# Reshaping a nanobody against a helix-turn-helix domain protein

A methionine begins the target chain, its flexible, sulfur-containing side chain carried on a loop at the edge of a mostly helical site. The target is a helix-turn-helix domain protein, and the binder is a nanobody.

Target sequence: MNYKEMMALRCAYNHGLKTAETRAAACLYVKLRRAGLLEQLKAQQETPAPTARKKISERANPSDVNQLVNWMTSKYGRQAALARQLGVSACLVERVKNTGTCTQETLSRLKTAQQNIIKLEKKNENKRKRV

Starting nanobody: QVQLQESGGGLVQPGGSLRLSCAASGSIDNILAIGWYRQVPGKERELVATITSGGTPLFADSARGRFTISRGNAKNTVYLQMNNLKPEDTAVYYCWSIGYDDYYEETWGQGTQVTVSS

Backbone model:
């Protein structure tokens, strides 16, 4: 588990996803904080390699991110479905919604999940038997 | 459930080295971090070093630069290499892990004595 993974699980715990895994990560956070080790863990995750920082600046186009955010907020349940499709915490998806920013890699993964959700929504519409 | 068994403690002269081993068994796939605490009599246990499930080693200030922590290839054994030992390093060393199953699980070993002779 790296710093980002621990923080994502702790965030999910704090937002009410109370599983054994999220609780254990929240507890690990407290242990590392009390020992003064959080910055050491963060620094190892965020290596000071200049090339890595410049690669991280590959932000997705804000217009493309906004289009995804508008789609996800236009129907109840899509935000949670994105998190399930990607196996990511609800906090990550909510952060993209609230900031309107993410990396191009994250956007590409979200778009793939979006297509799967659209396909599932069409299946559910067919199952509801029209009256 | 996780169970932890330490070995490798002993008596060593100042400036010497020791290697502690911790064998983990049971539900080890769900361990998030495993490492070492130490306790000087009359004081609280303090975290010395730990390694996360992702392989990230972390060290208390007292251990940084002198100690290293590693996992065996089978991922069920953790080693603490202690170099340039000082009398202040004299303590009972406990293997420790944190993980999950149906509930949060923190596990402690029985402890192994490390004595650095003055």
């Amino acid at each position: 588990m790296n710093y980002k993974e621990m923080m994502a699980l702790r965030c999910a715990y704090n937002h009410g996803l109370k599983t054994a895994e999220t609780r254990a990560a929240a507890c690990l956070y407290v242990k590392l904080r009390r020992a003064g080790l959080l910055e050491q863990l963060k620094a190892q995750q965020e290596t000071p390699a200049p090339t890595a920082r410049k690669k991280i600046s590959e932000r997705a186009n804000p217009s493309d991110v906004n289009q995804l955010v508008n789609w996800m907020t236009s129907k109840y349940g899509r935000q949670a479905a994105l998190a399930r499709q990607l196996g990511v915490s609800a906090c990550l998806v909510e952060r993209v919604k609230n900031t309107g920013t993410c990396t191009q890699e994250t956007l590409s993964r979200l778009k793939t999940a979006q297509q799967n959700i659209i396909k599932l929504e069409k299946k559910n519409e067919n199952k509801r038997k029209r009256v | 459930q996780v169970q932890l068994q330490e070995s490798g403690g002993g008596l060593v002269q100042p400036g010497g080295s020791l290697r502690l081993s911790c064998a983990a068994s049971g539900s080890i796939d769900n361990i998030l971090a495993i490492g070492w605490y130490r306790q000087v009599p009359g004081k609280e246990r303090e975290l010395v070093a730990t390694i996360t499930s992702g392989g990230t080693p972390l060290f208390a200030d007292s251990a940084r630069g002198r100690f290293t922590i590693s996992r065996g290839n089978a991922k069920n054994t953790v080693y603490l290499q202690m170099n340039n030992l000082k009398p202040e390093d004299t303590a009972v060393y406990y293997c420790w892990s944190i993980g999950y199953d149906d509930y949060y699980e923190e596990t402690w070993g029985q402890g192994t004595q490390v004595t650095v002779s003055s």

All structures and binding effects here are computed predictions, not experimental observations. Numbering runs sequentially along each chain rather than by an antibody scheme. Substitutions are always in the binder, and each mutant is built on and compared with the reference, the best design so far.

## Mutant 1: Thr56 to Gln, Pro57 to Lys

The starting nanobody has no reliable pose, so neither CDR2 residue has a known partner. What do glutamine and lysine do here?

Result: Predicted affinity increases greatly, and this mutant becomes the reference. Gln56 lies against target Asn2, Leu41 and Gln44, while Lys57 makes a backbone hydrogen bond to Gln44. Removing proline frees a backbone NH and relaxes the loop, which may help, though neither substitution is tested alone.

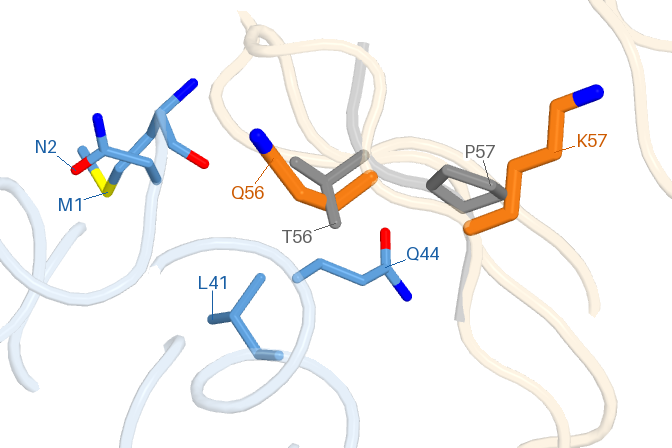
Thr56 to Gln and Pro57 to Lys, with old side chains gray, new ones orange, and target Met1, Asn2, Leu41 and Gln44 blue. The close-ups each come from a single predicted structure, whose polar contacts are dashed; the description keeps to bonds found in a majority of the models.

## Mutant 2: Leu32 to Ser, Lys57 to Arg, Tyr103 to Gln

Binder Leu32, in CDR1, rests on target Met1, Ala24 and Ala25; Lys57 bonds to Gln44; and Tyr103, in CDR3, grazes Ala20. What follows from replacing all three?

Result: The modelled interface deteriorates sharply, leaving no dependable pose. Small, polar serine is plausibly a poor match for leucine's nonpolar patch, but the other substitutions may contribute.

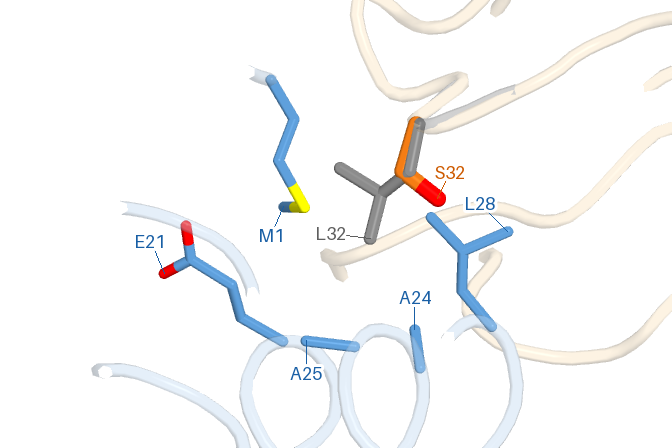
Leu32 to Ser, overlaid on the earlier design's pose, near target Met1, Ala24 and Ala25.

## Mutant 3: Gly54 to Arg, Gln56 to Asn, Tyr104 to Ile

Gly54 only brushes target Met1, Gln56 contacts Asn2, Leu41 and Gln44, and Tyr104 covers Arg23, Ala24 and Cys27. How does this trio fare?

Result: Predicted binding is improved, and all three are carried forward. Arg54 packs against target Met1 and Asn2 and forms a salt bridge with Glu5. Asn56 keeps Leu41 and hydrogen-bonds to Gln44. Ile104 has no stable partner, but binder Glu105 now meets Ala24 and pairs with Arg23. The added polar bonds may outweigh the tyrosine's lost packing.

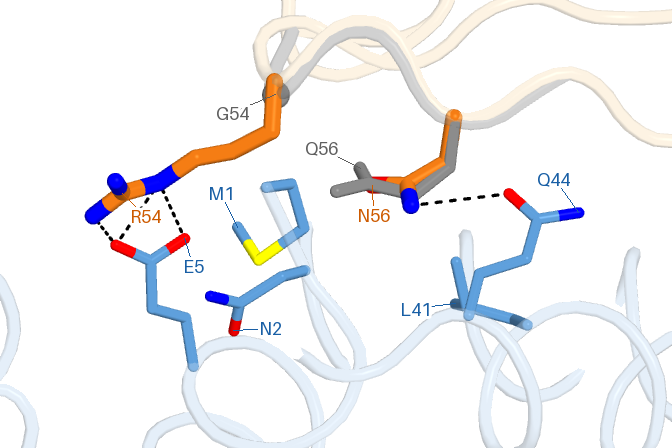
Gly54 to Arg and Gln56 to Asn, with the old binder overlaid on the new pose, near target Met1, Glu5 and Gln44.

## Mutant 4: Thr52 to Ile, Lys57 to Arg

Thr52 hydrogen-bonds to the backbone of target Met1, and Lys57 uses its own backbone to bond to Gln44. What happens with isoleucine and arginine instead?

Result: The calculation strongly disfavors the pair. Arg57 keeps the backbone bond. Ile52 packs against target Met1 and Leu28 but lacks threonine's hydroxyl, so the missing hydrogen bond is the likelier cost.

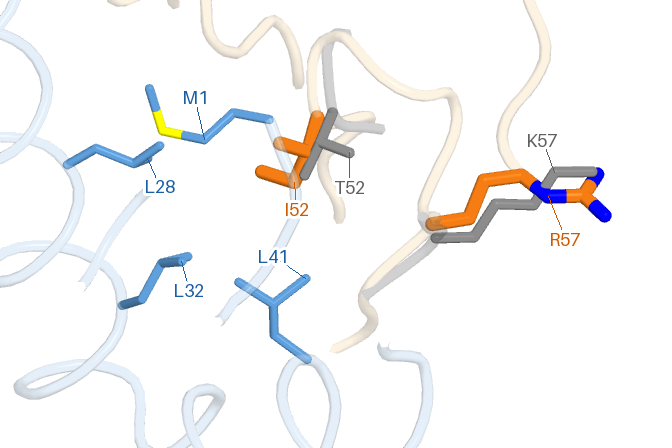
Thr52 to Ile and Lys57 to Arg, with target Met1, Leu28, Leu32 and Leu41.

## Mutant 5: Trp96 to Val, Tyr100 to Ala

In CDR3, Trp96 leans on target Lys31, and Tyr100 spans Ala20, Glu21 and Ala24. What is the effect of shrinking both?

Result: Predicted affinity decreases steeply. Val96 has no lasting contact, and Ala100 loses target Ala24. Binder Ile98 picks up Ala24 and Lys31, apparently too little to replace the broad aromatic surfaces.

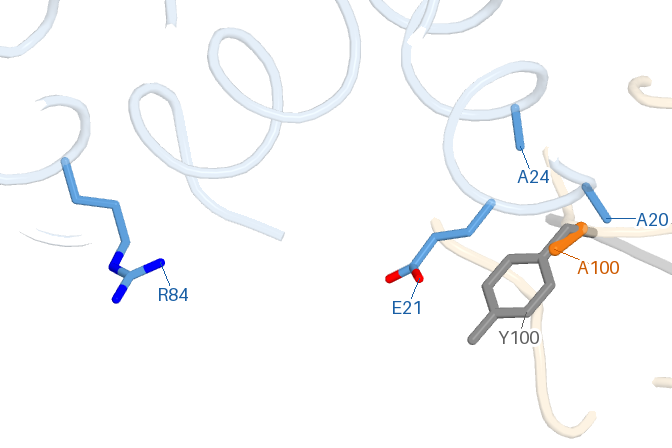
Tyr100 to Ala, beside target Ala20, Glu21 and Ala24.

## Mutant 6: Asp29 to Gln, Asn56 to Tyr, Tyr100 to Ile

Asp29, in CDR1, has no regular partner; Asn56 touches target Leu41 and bonds to Gln44; and Tyr100 covers Ala20, Glu21 and Ala24. How does the site respond?

Result: Predicted binding is much reduced. Gln29 stays unengaged, Tyr56 contacts target Asn2, Leu41 and Gln44 without the hydrogen bond, and Ile100 misses Ala24. These losses seem to outweigh new backbone bonds from binder Asp101 and Asp102 to Arg23.

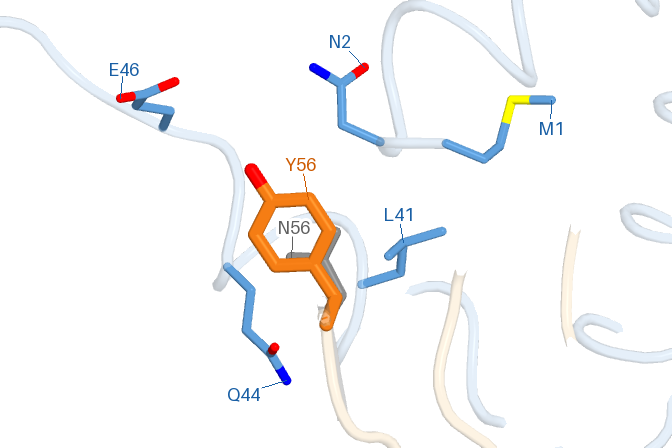
Asn56 to Tyr, near target Asn2, Leu41 and Gln44.

## Mutant 7: Leu32 to Tyr, Ser53 to Lys, Tyr100 to Phe

Binder Leu32 sits on target Met1 and Ala24, Ser53 bonds to the Met1 backbone, and Tyr100 meets Ala20, Glu21 and Ala24. What do these three replacements bring?

Result: This mutant is heavily disfavored by the calculation. Tyr32 adds target Ala25 and a bond to the Glu21 backbone. However, Lys53 loses the Met1 bond, Phe100 loses Ala24, and binder Ala33 leaves Leu28. The bulkier ring at 32 may displace its neighbours.

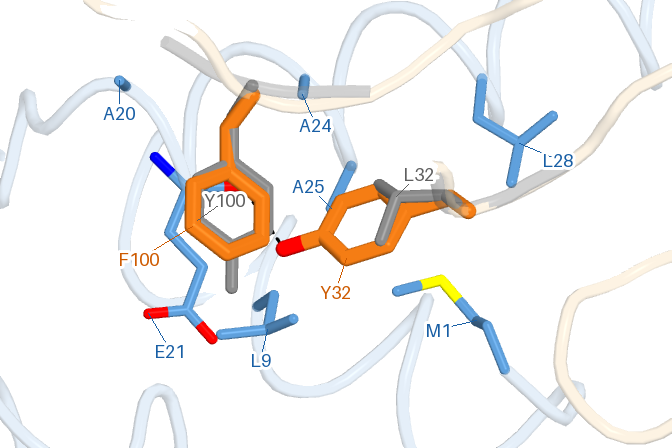
Leu32 to Tyr and Tyr100 to Phe, near target Met1, Glu21, Ala24 and Ala25.

## Mutant 8: Ala33 to Phe, Glu105 to Leu

Ala33, in CDR1, touches target Leu28, while Glu105 contacts Ala24 and forms a salt bridge with Arg23. What comes of making both more hydrophobic?

Result: The modelled interface deteriorates severely, and no trustworthy pose remains. Phenylalanine may not fit where alanine already reaches the target, although the charge removed at 105 is another candidate.

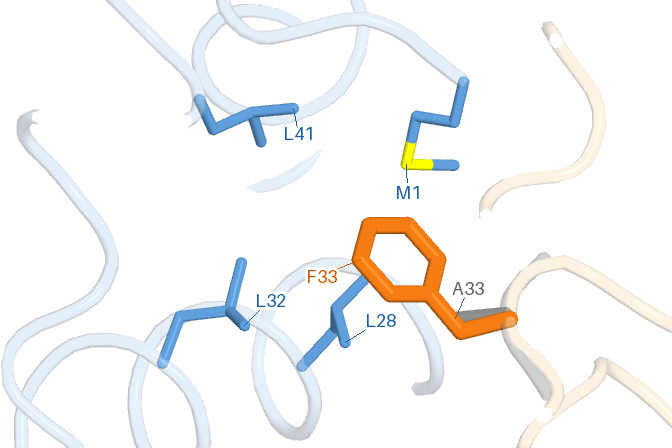
Ala33 to Phe, with target Met1, Leu28, Leu32 and Leu41.

## Mutant 9: Asp102 to Asn, Tyr103 to Glu, Glu105 to Ile

Asp102 skims target Arg23, Tyr103 has no consistent contact, and Glu105 touches Ala24 and pairs with Arg23. What does rewriting this stretch of CDR3 do?

Result: The modelled interface improves, giving a new reference. Asn102 and Glu103 only graze target Ala20, and Ile105 has no firm partner, but binder Ile104 now settles onto Ala24 and Cys27. That nonpolar packing may explain the gain, and the Arg23 salt bridge appears dispensable.

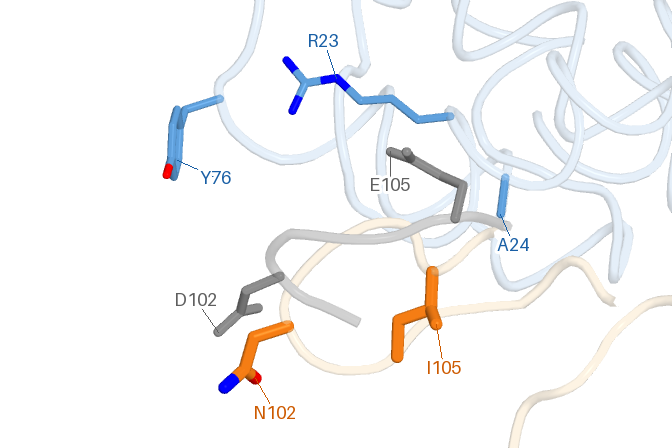
Glu105 to Ile and Asp102 to Asn, near target Arg23 and Ala24.

## Mutant 10: Arg54 to Ser, Asn56 to Thr, Lys57 to Thr

Arg54 contacts target Met1 and Asn2 and pairs with Glu5, Asn56 touches Leu41, and both Asn56 and Lys57 bond to Gln44. How do small hydroxyl side chains compare?

Result: Predicted affinity decreases. Ser54 bonds to the target's Met1 backbone but gives up Asn2 and Glu5. Thr56 touches Leu41 and Gln44 without a hydrogen bond, while Thr57 keeps its backbone bond. The changes at 54 and 56 are therefore the likelier causes.

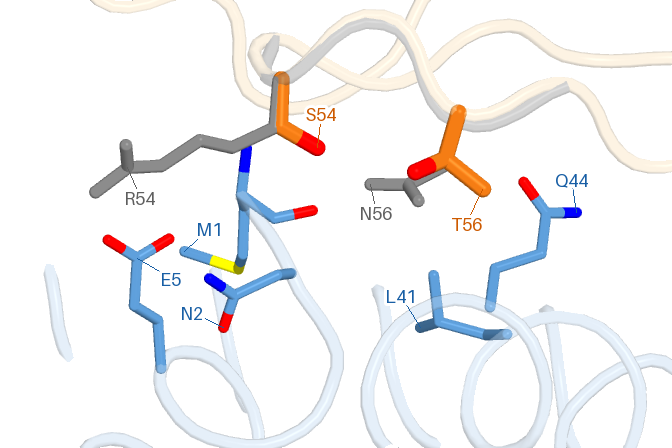
Arg54 to Ser and Asn56 to Thr, near target Met1, Glu5 and Gln44.

## Mutant 11: Asn56 to Thr, Tyr100 to Leu, Ile104 to Gly

Asn56 engages target Leu41 and Gln44, Tyr100 spans Ala20, Glu21 and Ala24, and Ile104 rests on Ala24 and Cys27. What happens when all three change?

Result: A large decrease in affinity is predicted. Thr56 lacks the Gln44 bond, Leu100 misses Ala24, and Gly104 merely skims the helix. Binder Thr52 also loses its bond to target Met1, suggesting a fit that loosens in several places.

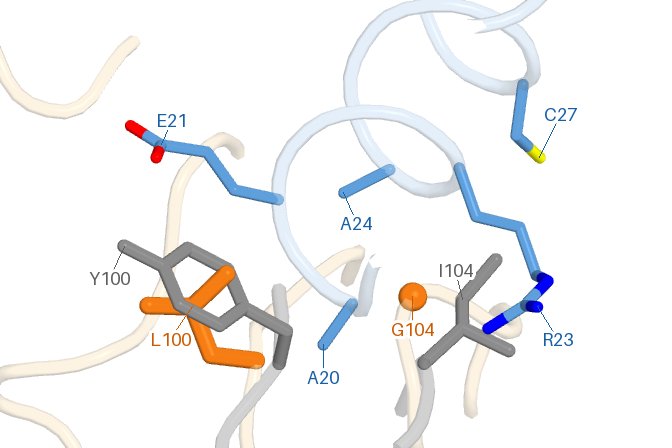
Tyr100 to Leu and Ile104 to Gly, beside target Ala20, Glu21, Ala24 and Cys27.

## Mutant 12: Phe59 to Tyr, Ile98 to Thr, Tyr100 to His

Phe59, in CDR2, makes a backbone bond to target Gln40; Ile98 contacts Cys27 and Leu28; and Tyr100 covers Ala20, Glu21 and Ala24. How are more polar side chains received?

Result: Predicted binding is greatly reduced. Tyr59 keeps its bond, but Thr98 loses target Cys27, His100 loses Ala24, and binder Ile104 leaves both. Poorer nonpolar cover of this helix is a plausible cause, despite new contacts from binder Ile105.

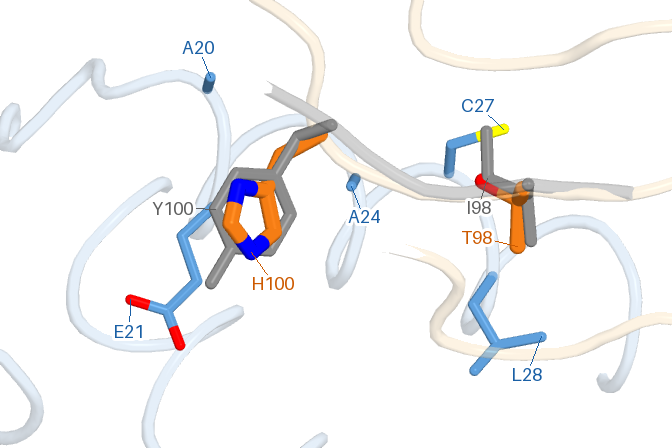
Tyr100 to His and Ile98 to Thr, near target Ala24, Cys27 and Leu28.

## Mutant 13: Leu32 to Phe, Leu58 to Met, Ile104 to Tyr

Binder Leu32 meets target Met1, Ala24 and Ala25. Leu58 nestles among the target's Leu32, Leu37, Gln40 and Leu41, and Ile104 contacts Ala24 and Cys27. What do these replacements change?

Result: The calculation disfavors them. Phe32 adds target Leu9 and Met58 keeps the same partners, but Tyr104 disengages. Binder Ala33 loses Leu28, Tyr100 loses Ala24, and Asn56 loses its Gln44 bond. As in mutant 7, a ring at 32 may disturb the surrounding fit.

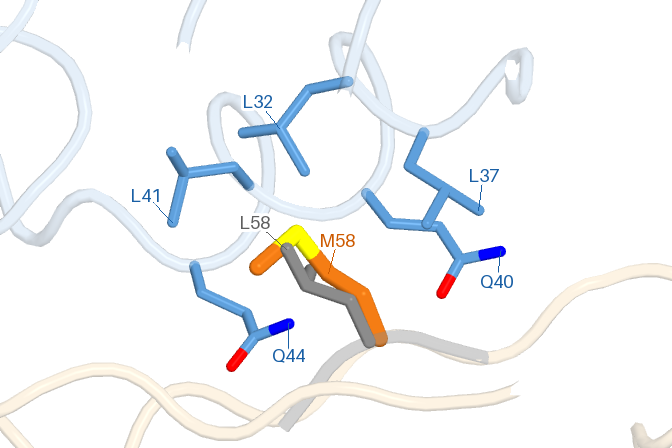
Leu58 to Met, among target Leu32, Leu37, Gln40 and Leu41.

## Mutant 14: Asn56 to Thr, Tyr100 to Leu, Asn102 to Asp

Asn56 engages target Leu41 and Gln44, Tyr100 meets Ala20, Glu21 and Ala24, and Asn102 brushes Ala20. How does this combination fare?

Result: The modelled interface deteriorates drastically, with no credible pose to inspect. Thr56 and Leu100 also occur in mutant 11, which casts suspicion on that pair without separating them.

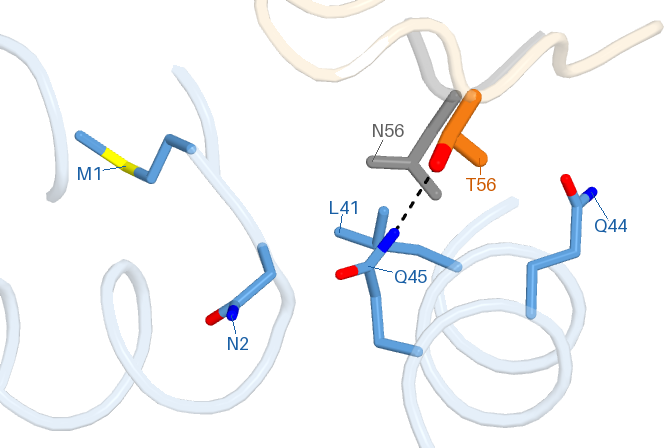
Asn56 to Thr, near target Leu41 and Gln44.

## Mutant 15: Thr52 to Ile, Arg54 to His, Glu103 to Tyr

Thr52 bonds to the target's Met1 backbone, Arg54 contacts Met1 and Asn2 and pairs with Glu5, and Glu103 grazes Ala20. What follows from exchanging them?

Result: Predicted affinity decreases markedly. Ile52 trades its hydrogen bond for packing on target Leu28 and Leu41, His54 only skims Met1, and Tyr103 has no stable contact. Binder Ser53 gains a backbone-to-backbone bond with Met1, which seems not to offset the lost bond and salt bridge.

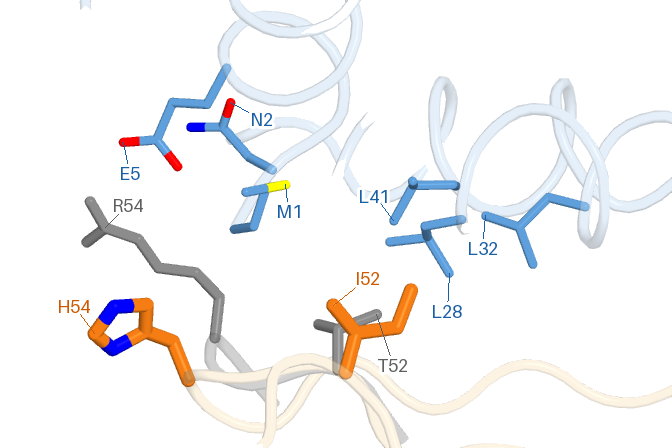
Arg54 to His and Thr52 to Ile, near target Met1, Glu5, Leu28 and Leu41.

## The final design

Mutant 9 is the best overall, with a confidently modelled interface and far better predicted binding than the start. It carries Arg54, Asn56, Lys57, Asn102, Glu103, Ile104 and Ile105.

Final sequence: QVQLQESGGGLVQPGGSLRLSCAASGSIDNILAIGWYRQVPGKERELVATITSRGNKLFADSARGRFTISRGNAKNTVYLQMNNLKPEDTAVYYCWSIGYDNEIIETWGQGTQVTVSS

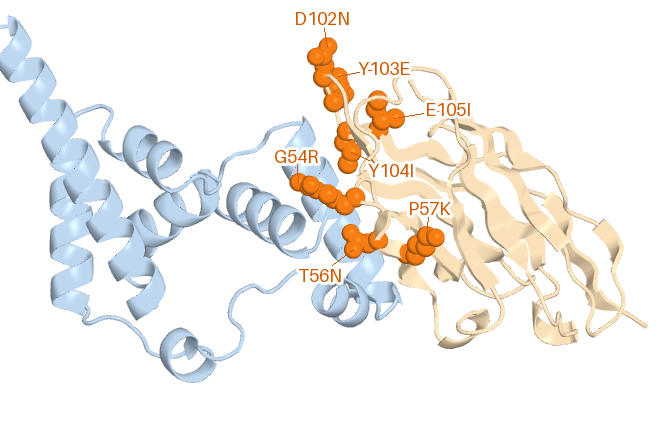
The final complex, with the target pale blue, the binder pale orange, and side chains that differ from the start as orange spheres.

## What does this target want from a binder?

Because substitutions came in groups, individual preferences are inferences. At the start of the target chain, the predictions favor small hydroxyl side chains, binder Thr52 and Ser53, bonding to the Met1 backbone, and the long, positive Arg54 reaching Glu5. Along the rest of CDR2, they favor an amide at 56 that bonds to target Gln44, and backbone bonds from 57 and 59 to Gln44 and Gln40.

The core of the interface is largely nonpolar. Binder Leu32, Ala33, Ile98 and Ile104 cover target Ala24, Ala25, Cys27 and Leu28, while Leu58 and framework Leu47 meet the patch around target Leu37. Tyr100 spans target Ala20, Glu21 and Ala24, and Trp96 and Glu106 engage Lys31 through packing and a salt bridge.

The calculation disfavors every mutant that replaces Tyr100, even with phenylalanine. It also argues against rings at 32 or 33, serine at 32, isoleucine at 52, proline or arginine at 57, and giving up Arg54 or Trp96. A salt bridge to target Arg23 appears optional, and new contacts are not favored when they come at the cost of the established fit.